Redesigning a minibinder against shikimate kinase

The target was shikimate kinase from Bacillaceae, an enzyme of the pathway leading to aromatic amino acids. Its binding site, formed by helices and loops, mixed nonpolar side chains with charged ones. The binder was a helical protein of 89 residues. All structures here were computed, and each outcome reflects a prediction of interface quality, not a measured affinity.

Target sequence: MRTIFLIGFMGCGKTTVGRLLAEELGLGFIDTDLEIENKAQKSISRIFLEEGEKRFRELETSLINEIAGKEMVVATGGGAILKEMNRQTMKKTGMVIFLEASEEEIAKRLANDETRPLLAGDKQKEIKERLAARLPLYHAASHTQIPVDGKAPETIVKEIAGWLKQA

Starting binder sequence: MSEASREAEEEARRILREIIERLENGDVGDLRRIWRLMKRLYRVLQENEDVLSERRIKRFERKLGFIYNFLWDLYYAEMSEVQEEEKKQ

The two are predicted to dock like this:
């Protein structure tokens, strides 16, 4: 079977859903951010500091190209869909599933001690506007969208598996 | 906990708090400052790896990773511009 790519904004559940989906389908699982860190033997923050964002994006694209066509579930980093080349590779070689979360759901999932101010009050409107600006890219990159608001990861996995049988 | 460990952790938290406050209250013009603060936080962690536990360092690095993803997910165009400008210097 082709590669299964999960895309979506941070906090939408790509890694959790991806691991469970891979288990359900009997496939391997990769989180691209974690795999880049493992190959580089450095955290993403350290790669960015020492080698730059451009280098991180090169590693990300290289990994996507390496994975493309393999029978695996892949949770992508949030920035992967920003490059046209990545969107085209994923859509051409795999099944791309957009885990769609509302701005309210993202804010709820990302709330914690240190990041809550980023998602509170006035920032909620800005986040909504920026997410709306990203939707065309997510839609253009994906074969289907699975709403995640209020759903357990297991429910989302079953919906994805059902869609894959029909696709 | 040693006095050096406590001081290093307090400095890291102080920088992290400033990053979050600037993101909360700043406009696009603050992203260069925020980026430099993120680099400074990382340097503090590196310079104090002998007194901070590996678990503490990884905790801060995870928070940096979160902010990194937040910035590039929401402010990609602006962050790209900041990066281009820093490379020309």

The binder's third helix supplied much of the initial interface, with Phe66 and Phe70 against target Met10, and Tyr68 and Trp72 against target Phe48. Each mutant was made from, and compared with, the best design so far, called the working design. All edits refer to the binder.

Ile20→Leu, in the first helix, left predicted binding about the same. Both side chains rested against target Leu118, and leucine also reached Glu114. Exchanging these similarly sized hydrocarbons offered no clear advantage, and the starting sequence remained the working design.

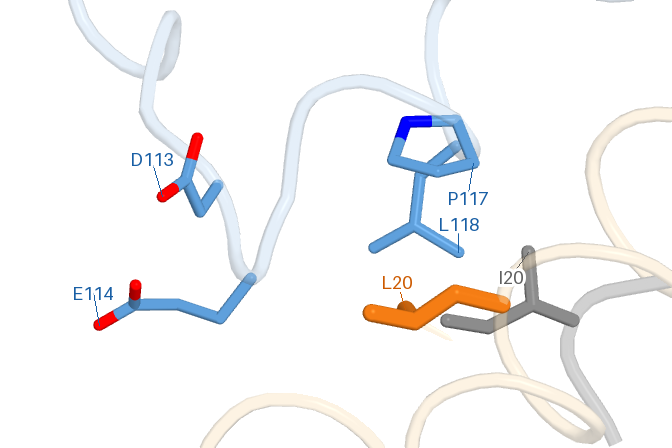
Ile20→Leu near target Glu114, Pro117 and Leu118, with the old side chain gray, the new one orange and target residues blue. Throughout, dashed lines are the polar contacts of just the one model drawn; the discussion ignores those that don't recur across predictions.

With Leu23→Lys, one turn along, the modelled interface again held its level. Leucine had touched target Leu118, whereas lysine found no lasting partner. That nonpolar contact appeared dispensable, though a new backbone hydrogen bond between binder Glu24 and target Lys123 may have compensated.

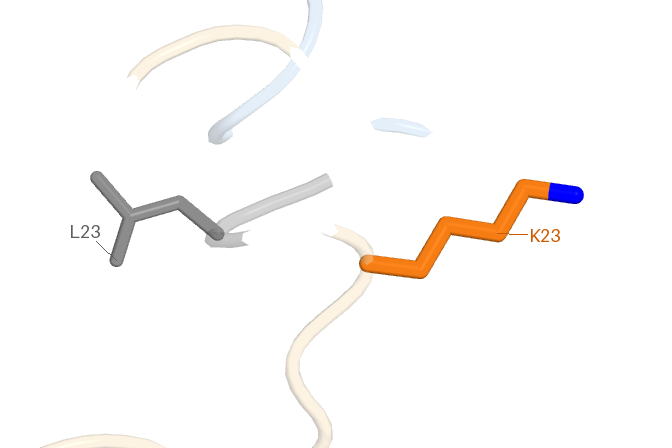
Leu23→Lys, with the old binder superimposed on the new pose and no target residue near enough to draw.

Val28→Ile, in the second helix, made little predicted difference. Valine only grazed target Arg130, and isoleucine grazed both Arg130 and Glu126. One extra carbon was apparently too little to establish real packing.

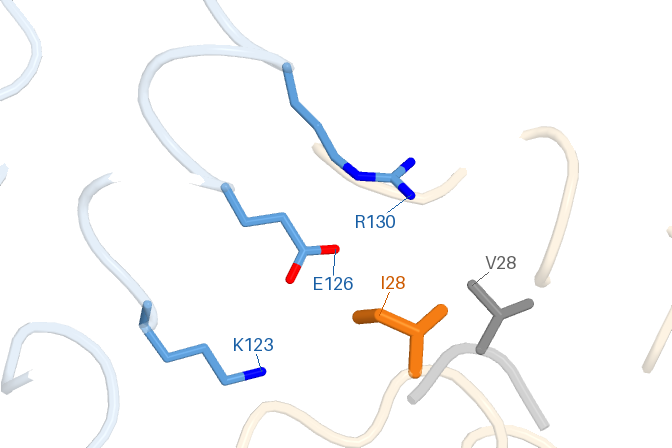
Val28→Ile beside target Lys123, Glu126 and Arg130.

Glu61→Asp, in the third helix, was also predicted to be neutral. Glutamate had skimmed target Ser43 and Ser45. The shorter aspartate settled against Ser43 and formed a salt bridge with target Arg46, but this plausible charge pairing brought no net gain.

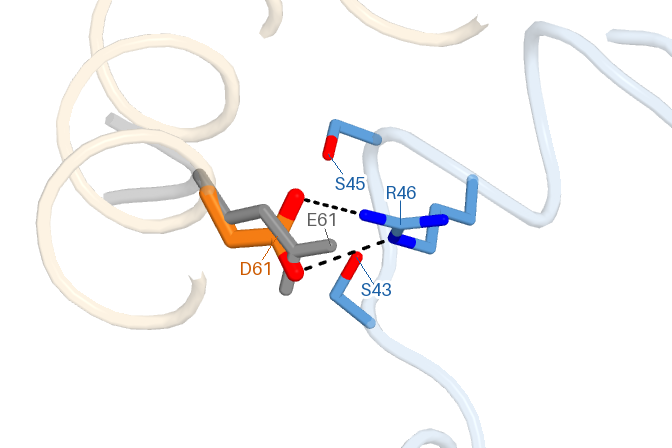
Glu61→Asp with target Ser43, Ser45 and Arg46.

At the same position, Glu61→Leu was predicted to weaken binding. The mutant could not be placed reliably on the target, so its contacts were unknown. Since aspartate had been tolerated, a reasonable inference was that this patch of serines and arginine suited an acidic side chain better than a hydrocarbon.

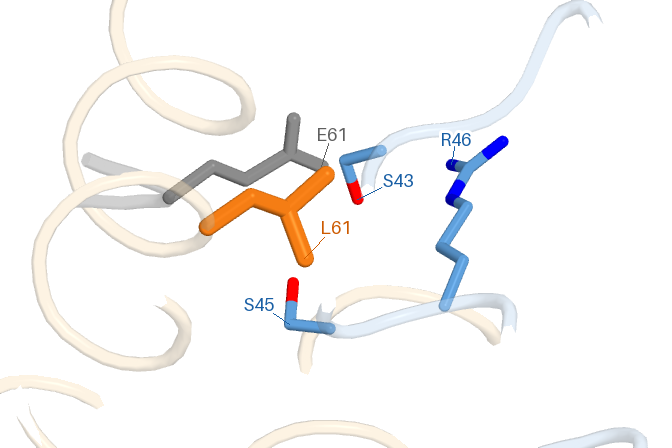
Glu61→Leu with target Ser43, Ser45 and Arg46.

For Phe70→Tyr + Glu78→Leu, the modelled interface deteriorated sharply, leaving no dependable binding mode. Phe70, in the third helix, had lain against target Met10 and Leu118, while Glu78, in the fourth, had formed a salt bridge with target Arg130. Either a hydroxyl in nonpolar surroundings or the lost charge could have been responsible.

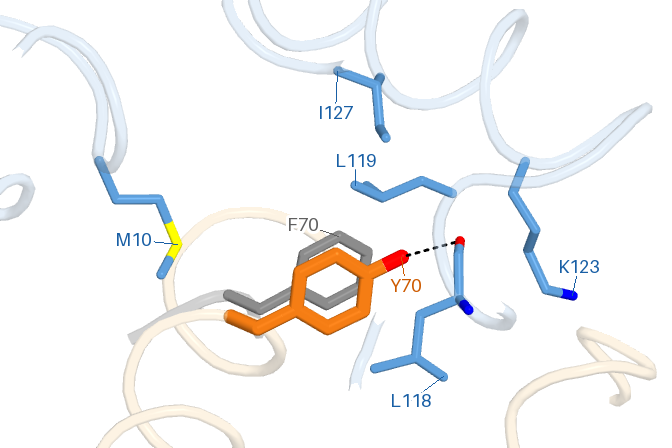
Phe70→Tyr among target Met10, Leu118, Leu119 and Ile127.

The mutant Leu74→Val + Glu78→Met was predicted to bind more weakly, and its placement was uncertain. Leu74, at the end of the third helix, had contacted target Phe9, Ile127, Arg130 and Leu131. Valine offered less reach, and methionine could not replace the salt bridge to Arg130. The pair did not reveal which mattered.

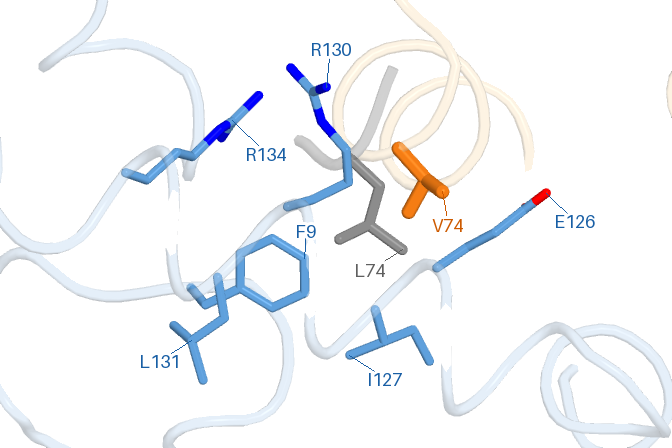
Leu74→Val near target Phe9, Ile127, Arg130 and Leu131.

Ile20→Tyr produced no appreciable change in the modelled interface. The ring met target Leu118, just as isoleucine had. With leucine also accepted, this position seemed indifferent to the exact shape of a bulky side chain.

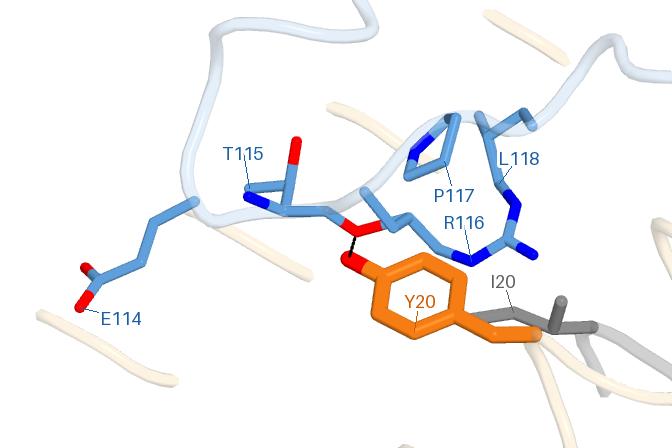
Ile20→Tyr beside target Glu114, Pro117 and Leu118.

Predicted binding stayed level with Tyr42→Val + Leu64→Phe. In the second helix, valine gave up tyrosine's hydrogen bond to target Arg46 but still touched Arg46 and Leu49, and added Ser45. In the third, phenylalanine lay against target Ser45 and Phe48, where leucine had only brushed Ser45. Binder Trp72, however, lost contact with Phe48, so gains and losses may have cancelled.

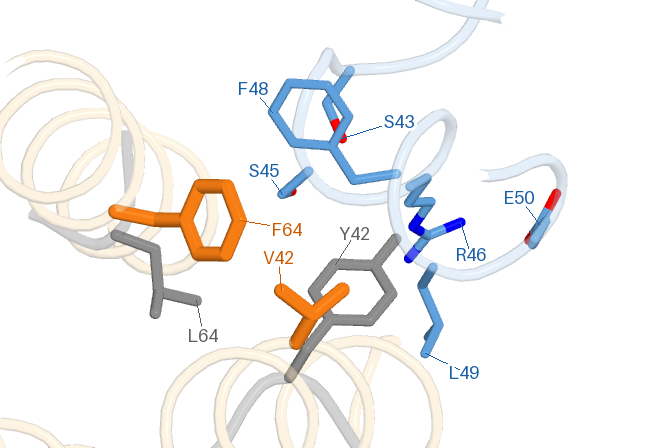
Tyr42→Val + Leu64→Phe near target Ser45, Arg46, Phe48 and Leu49.

Tyr75→Trp + Glu78→Trp was predicted to bind far more weakly, with no trustworthy pose. Tyr75, in the loop after the third helix, had leaned on target Glu126 and Arg130 and hydrogen-bonded to Glu126. Two large indoles may have fitted this charged surface poorly. Every mutant lacking binder Glu78 had fared badly, but always with a second edit present.

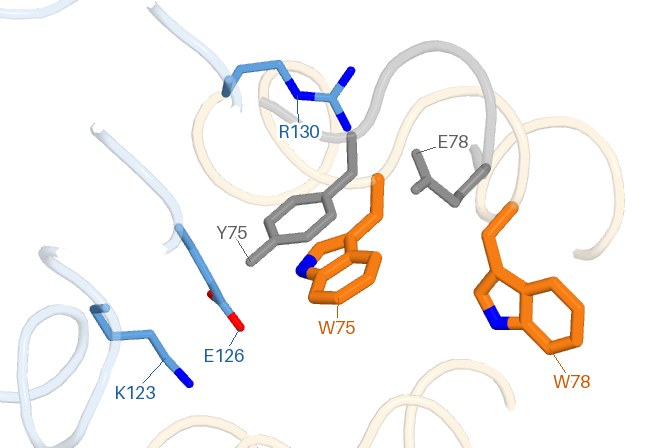
Tyr75→Trp + Glu78→Trp beside target Lys123, Glu126 and Arg130.

Tyr42→Leu + Tyr76→Met neither strengthened nor weakened predicted binding. Leucine contacted target Arg46, Leu49 and Glu50 without the former hydrogen bond, and methionine, in the fourth helix, preserved the contact with target Leu82. Neither position seemed to require an aromatic ring.

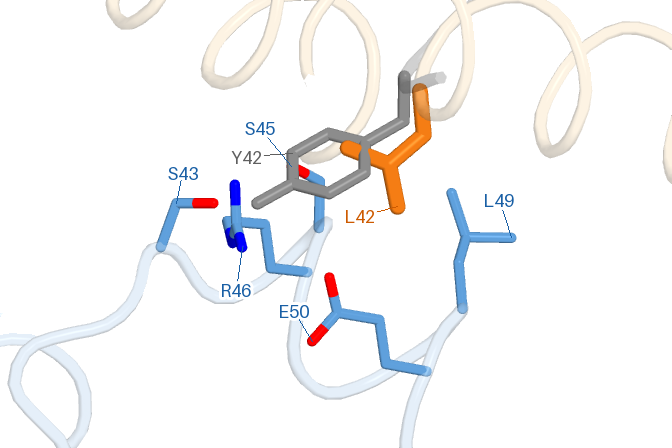
Tyr42→Leu near target Arg46, Leu49 and Glu50.

The modelled interface was essentially unchanged by Leu23→Met. The flexible, nonpolar methionine kept leucine's contact with target Leu118. As with lysine, the result suggested that little depended on this position.

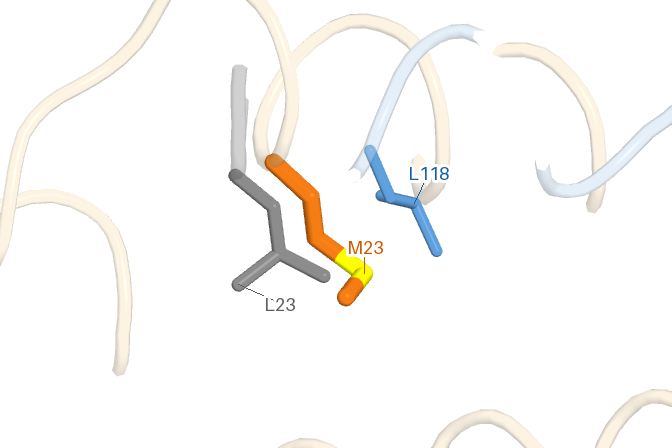
Leu23→Met next to target Leu118.

Tyr75→Gln was predicted to weaken binding severely, and no convincing complex emerged. Here a single edit established the importance of Tyr75. Glutamine can form hydrogen bonds, but it lacks the broad ring that had covered target Glu126 and Arg130, so polarity alone seemed insufficient.

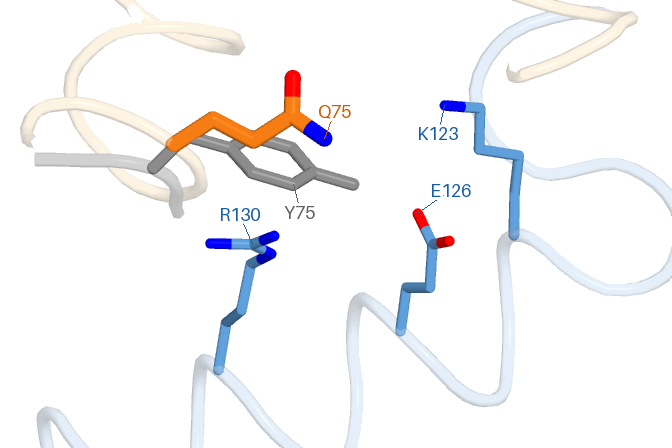
Tyr75→Gln with target Lys123, Glu126 and Arg130.

A large deterioration of the modelled interface followed Glu61→Gln + Tyr75→Leu, again without a reliable pose. The first edit removed a charge near target Ser43 and Ser45, and the second removed the ring beside target Glu126 and Arg130. Their effects could not be separated, but the results at position 75 were all consistent with a preference for tyrosine's particular shape. The working design was still the starting sequence.

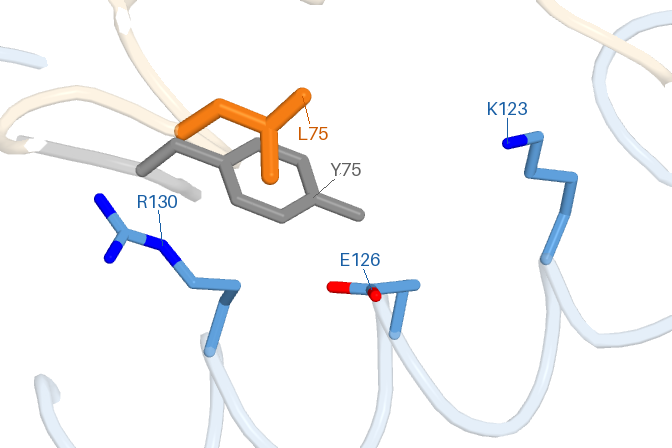
Tyr75→Leu with target Lys123, Glu126 and Arg130.

Asn69→Leu, in the third helix, was predicted to bind much more tightly and became the working design. Asparagine had touched target Met10, whereas leucine nestled against target Ile44, Phe48 and Phe56. Replacing an amide with a hydrocarbon of similar size probably allowed this hydrophobic cluster to be buried without stranding polar atoms. Binder Tyr75 lost its hydrogen bond to target Glu126, suggesting that this bond was not its essential contribution.

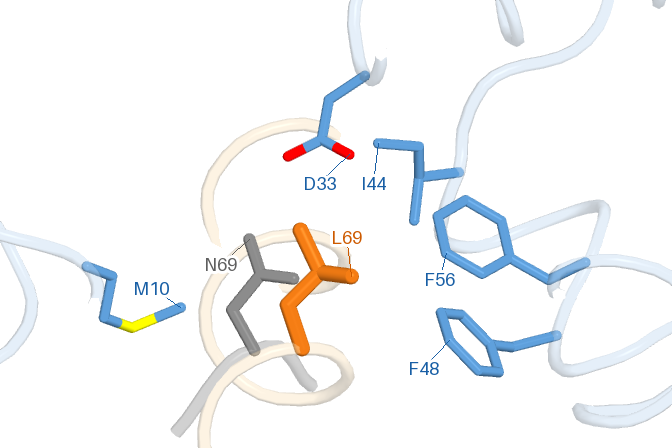
Asn69→Leu among target Met10, Ile44, Phe48 and Phe56.

The modelled interface improved greatly with Tyr68→Leu + Asp73→Gln, and both third-helix edits were carried forward. Leucine retained tyrosine's contacts with target Ser45, Phe48 and Leu49. In the working design, Asp73 had formed a salt bridge with target Arg57 and a hydrogen bond to the Gly79 backbone. Glutamine gave these up, gained contact with target Phe9 and hydrogen-bonded to Tyr138, while staying against Gly78. A neutral amide may have been easier to bury than a carboxylate, or leucine may have fitted better; neither edit was tested alone.

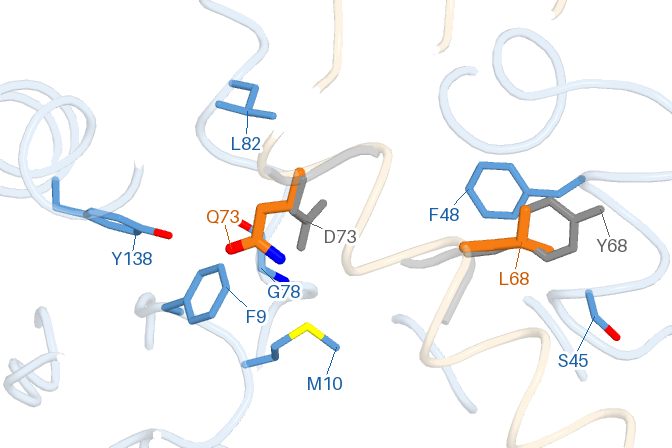
Tyr68→Leu + Asp73→Gln near target Phe9, Ser45, Phe48, Gly78 and Tyr138.

Tyr42→His + Leu74→Val was predicted to strengthen binding, and both edits entered the working design. Histidine kept the contacts that tyrosine by then made with target Arg46, Leu49 and Glu50, including a hydrogen bond to Glu50. Valine still touched target Phe9 and Arg130 but lost Ile127, Leu131 and the backbone hydrogen bonds to Arg130 and Arg134. Binder Gln46 gained a hydrogen bond to target Glu50, yet the contacts did not readily explain the gain. Valine had earlier accompanied a loss, so its partner edit or the surrounding sequence evidently mattered.

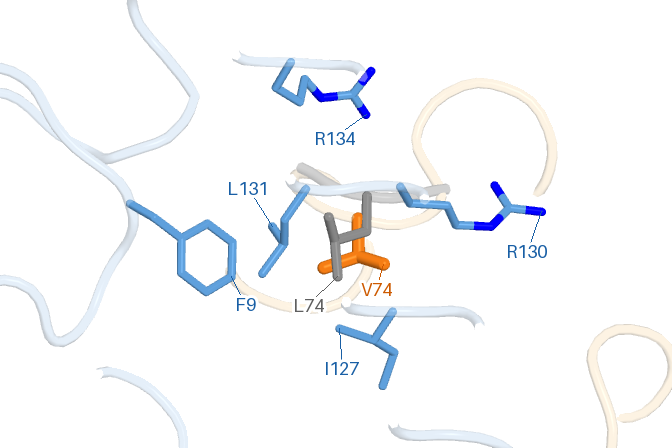
Leu74→Val near target Phe9, Ile127, Arg130, Leu131 and Arg134.

Asp27→Asn + Lys39→Gly left predicted binding much as it was and was not adopted. In the loop after the first helix, both aspartate and asparagine merely skirted target Lys123. In the second helix, glycine lost lysine's hydrogen bond to the backbone of target Leu49. Both positions appeared peripheral.

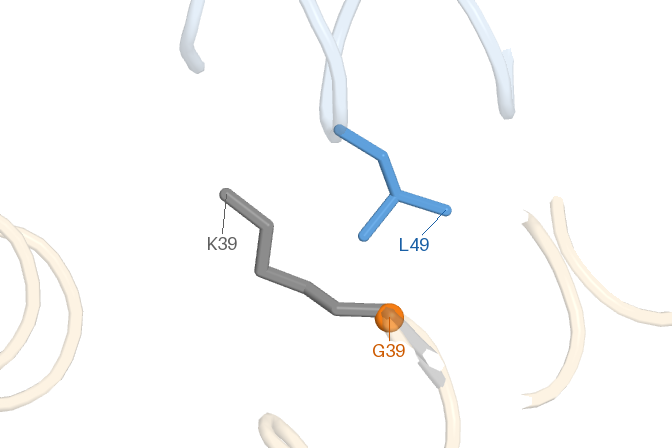
Lys39→Gly next to target Leu49.

The best design overall therefore carried Tyr42→His + Tyr68→Leu + Asn69→Leu + Asp73→Gln + Leu74→Val. It had a confidently modelled interface and was predicted to bind far more tightly than the starting sequence.

Final binder sequence: MSEASREAEEEARRILREIIERLENGDVGDLRRIWRLMKRLHRVLQENEDVLSERRIKRFERKLGFILLFLWQVYYAEMSEVQEEEKKQ

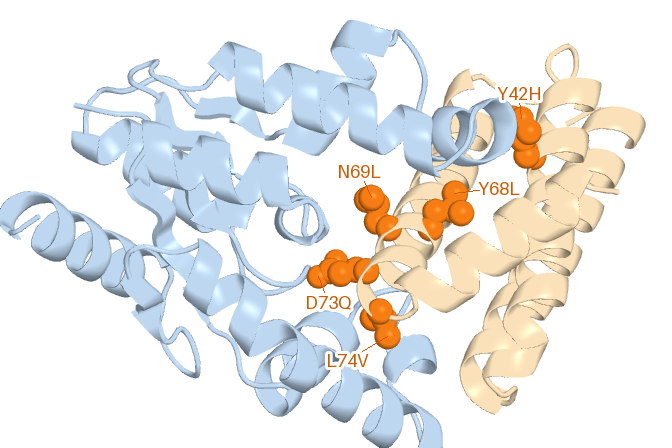
The whole final complex, with the target pale blue, the binder pale orange and side chains differing from the start as orange spheres.

For this target, the predictions favored a largely nonpolar third helix with polar partners around it. The clearest gain came from leucine at binder position 69, against target Ile44, Phe48 and Phe56. Binder Leu68 and Trp72 also covered target Phe48, while Phe66 and Phe70 covered the region of target Met10. Neutral glutamine at 73 and valine at 74, both beside target Phe9, and histidine at 42, facing target Glu50, were favored only as members of pairs.

The predictions also favored keeping tyrosine at binder position 75 against target Glu126 and Arg130, an acid at 61 near target Ser43 and Arg46 and, less certainly, glutamate at 78 opposite target Arg130. They argued against replacing Tyr75 or putting nonpolar side chains at those acidic positions, and offered little reward for the changes tried in the first helix.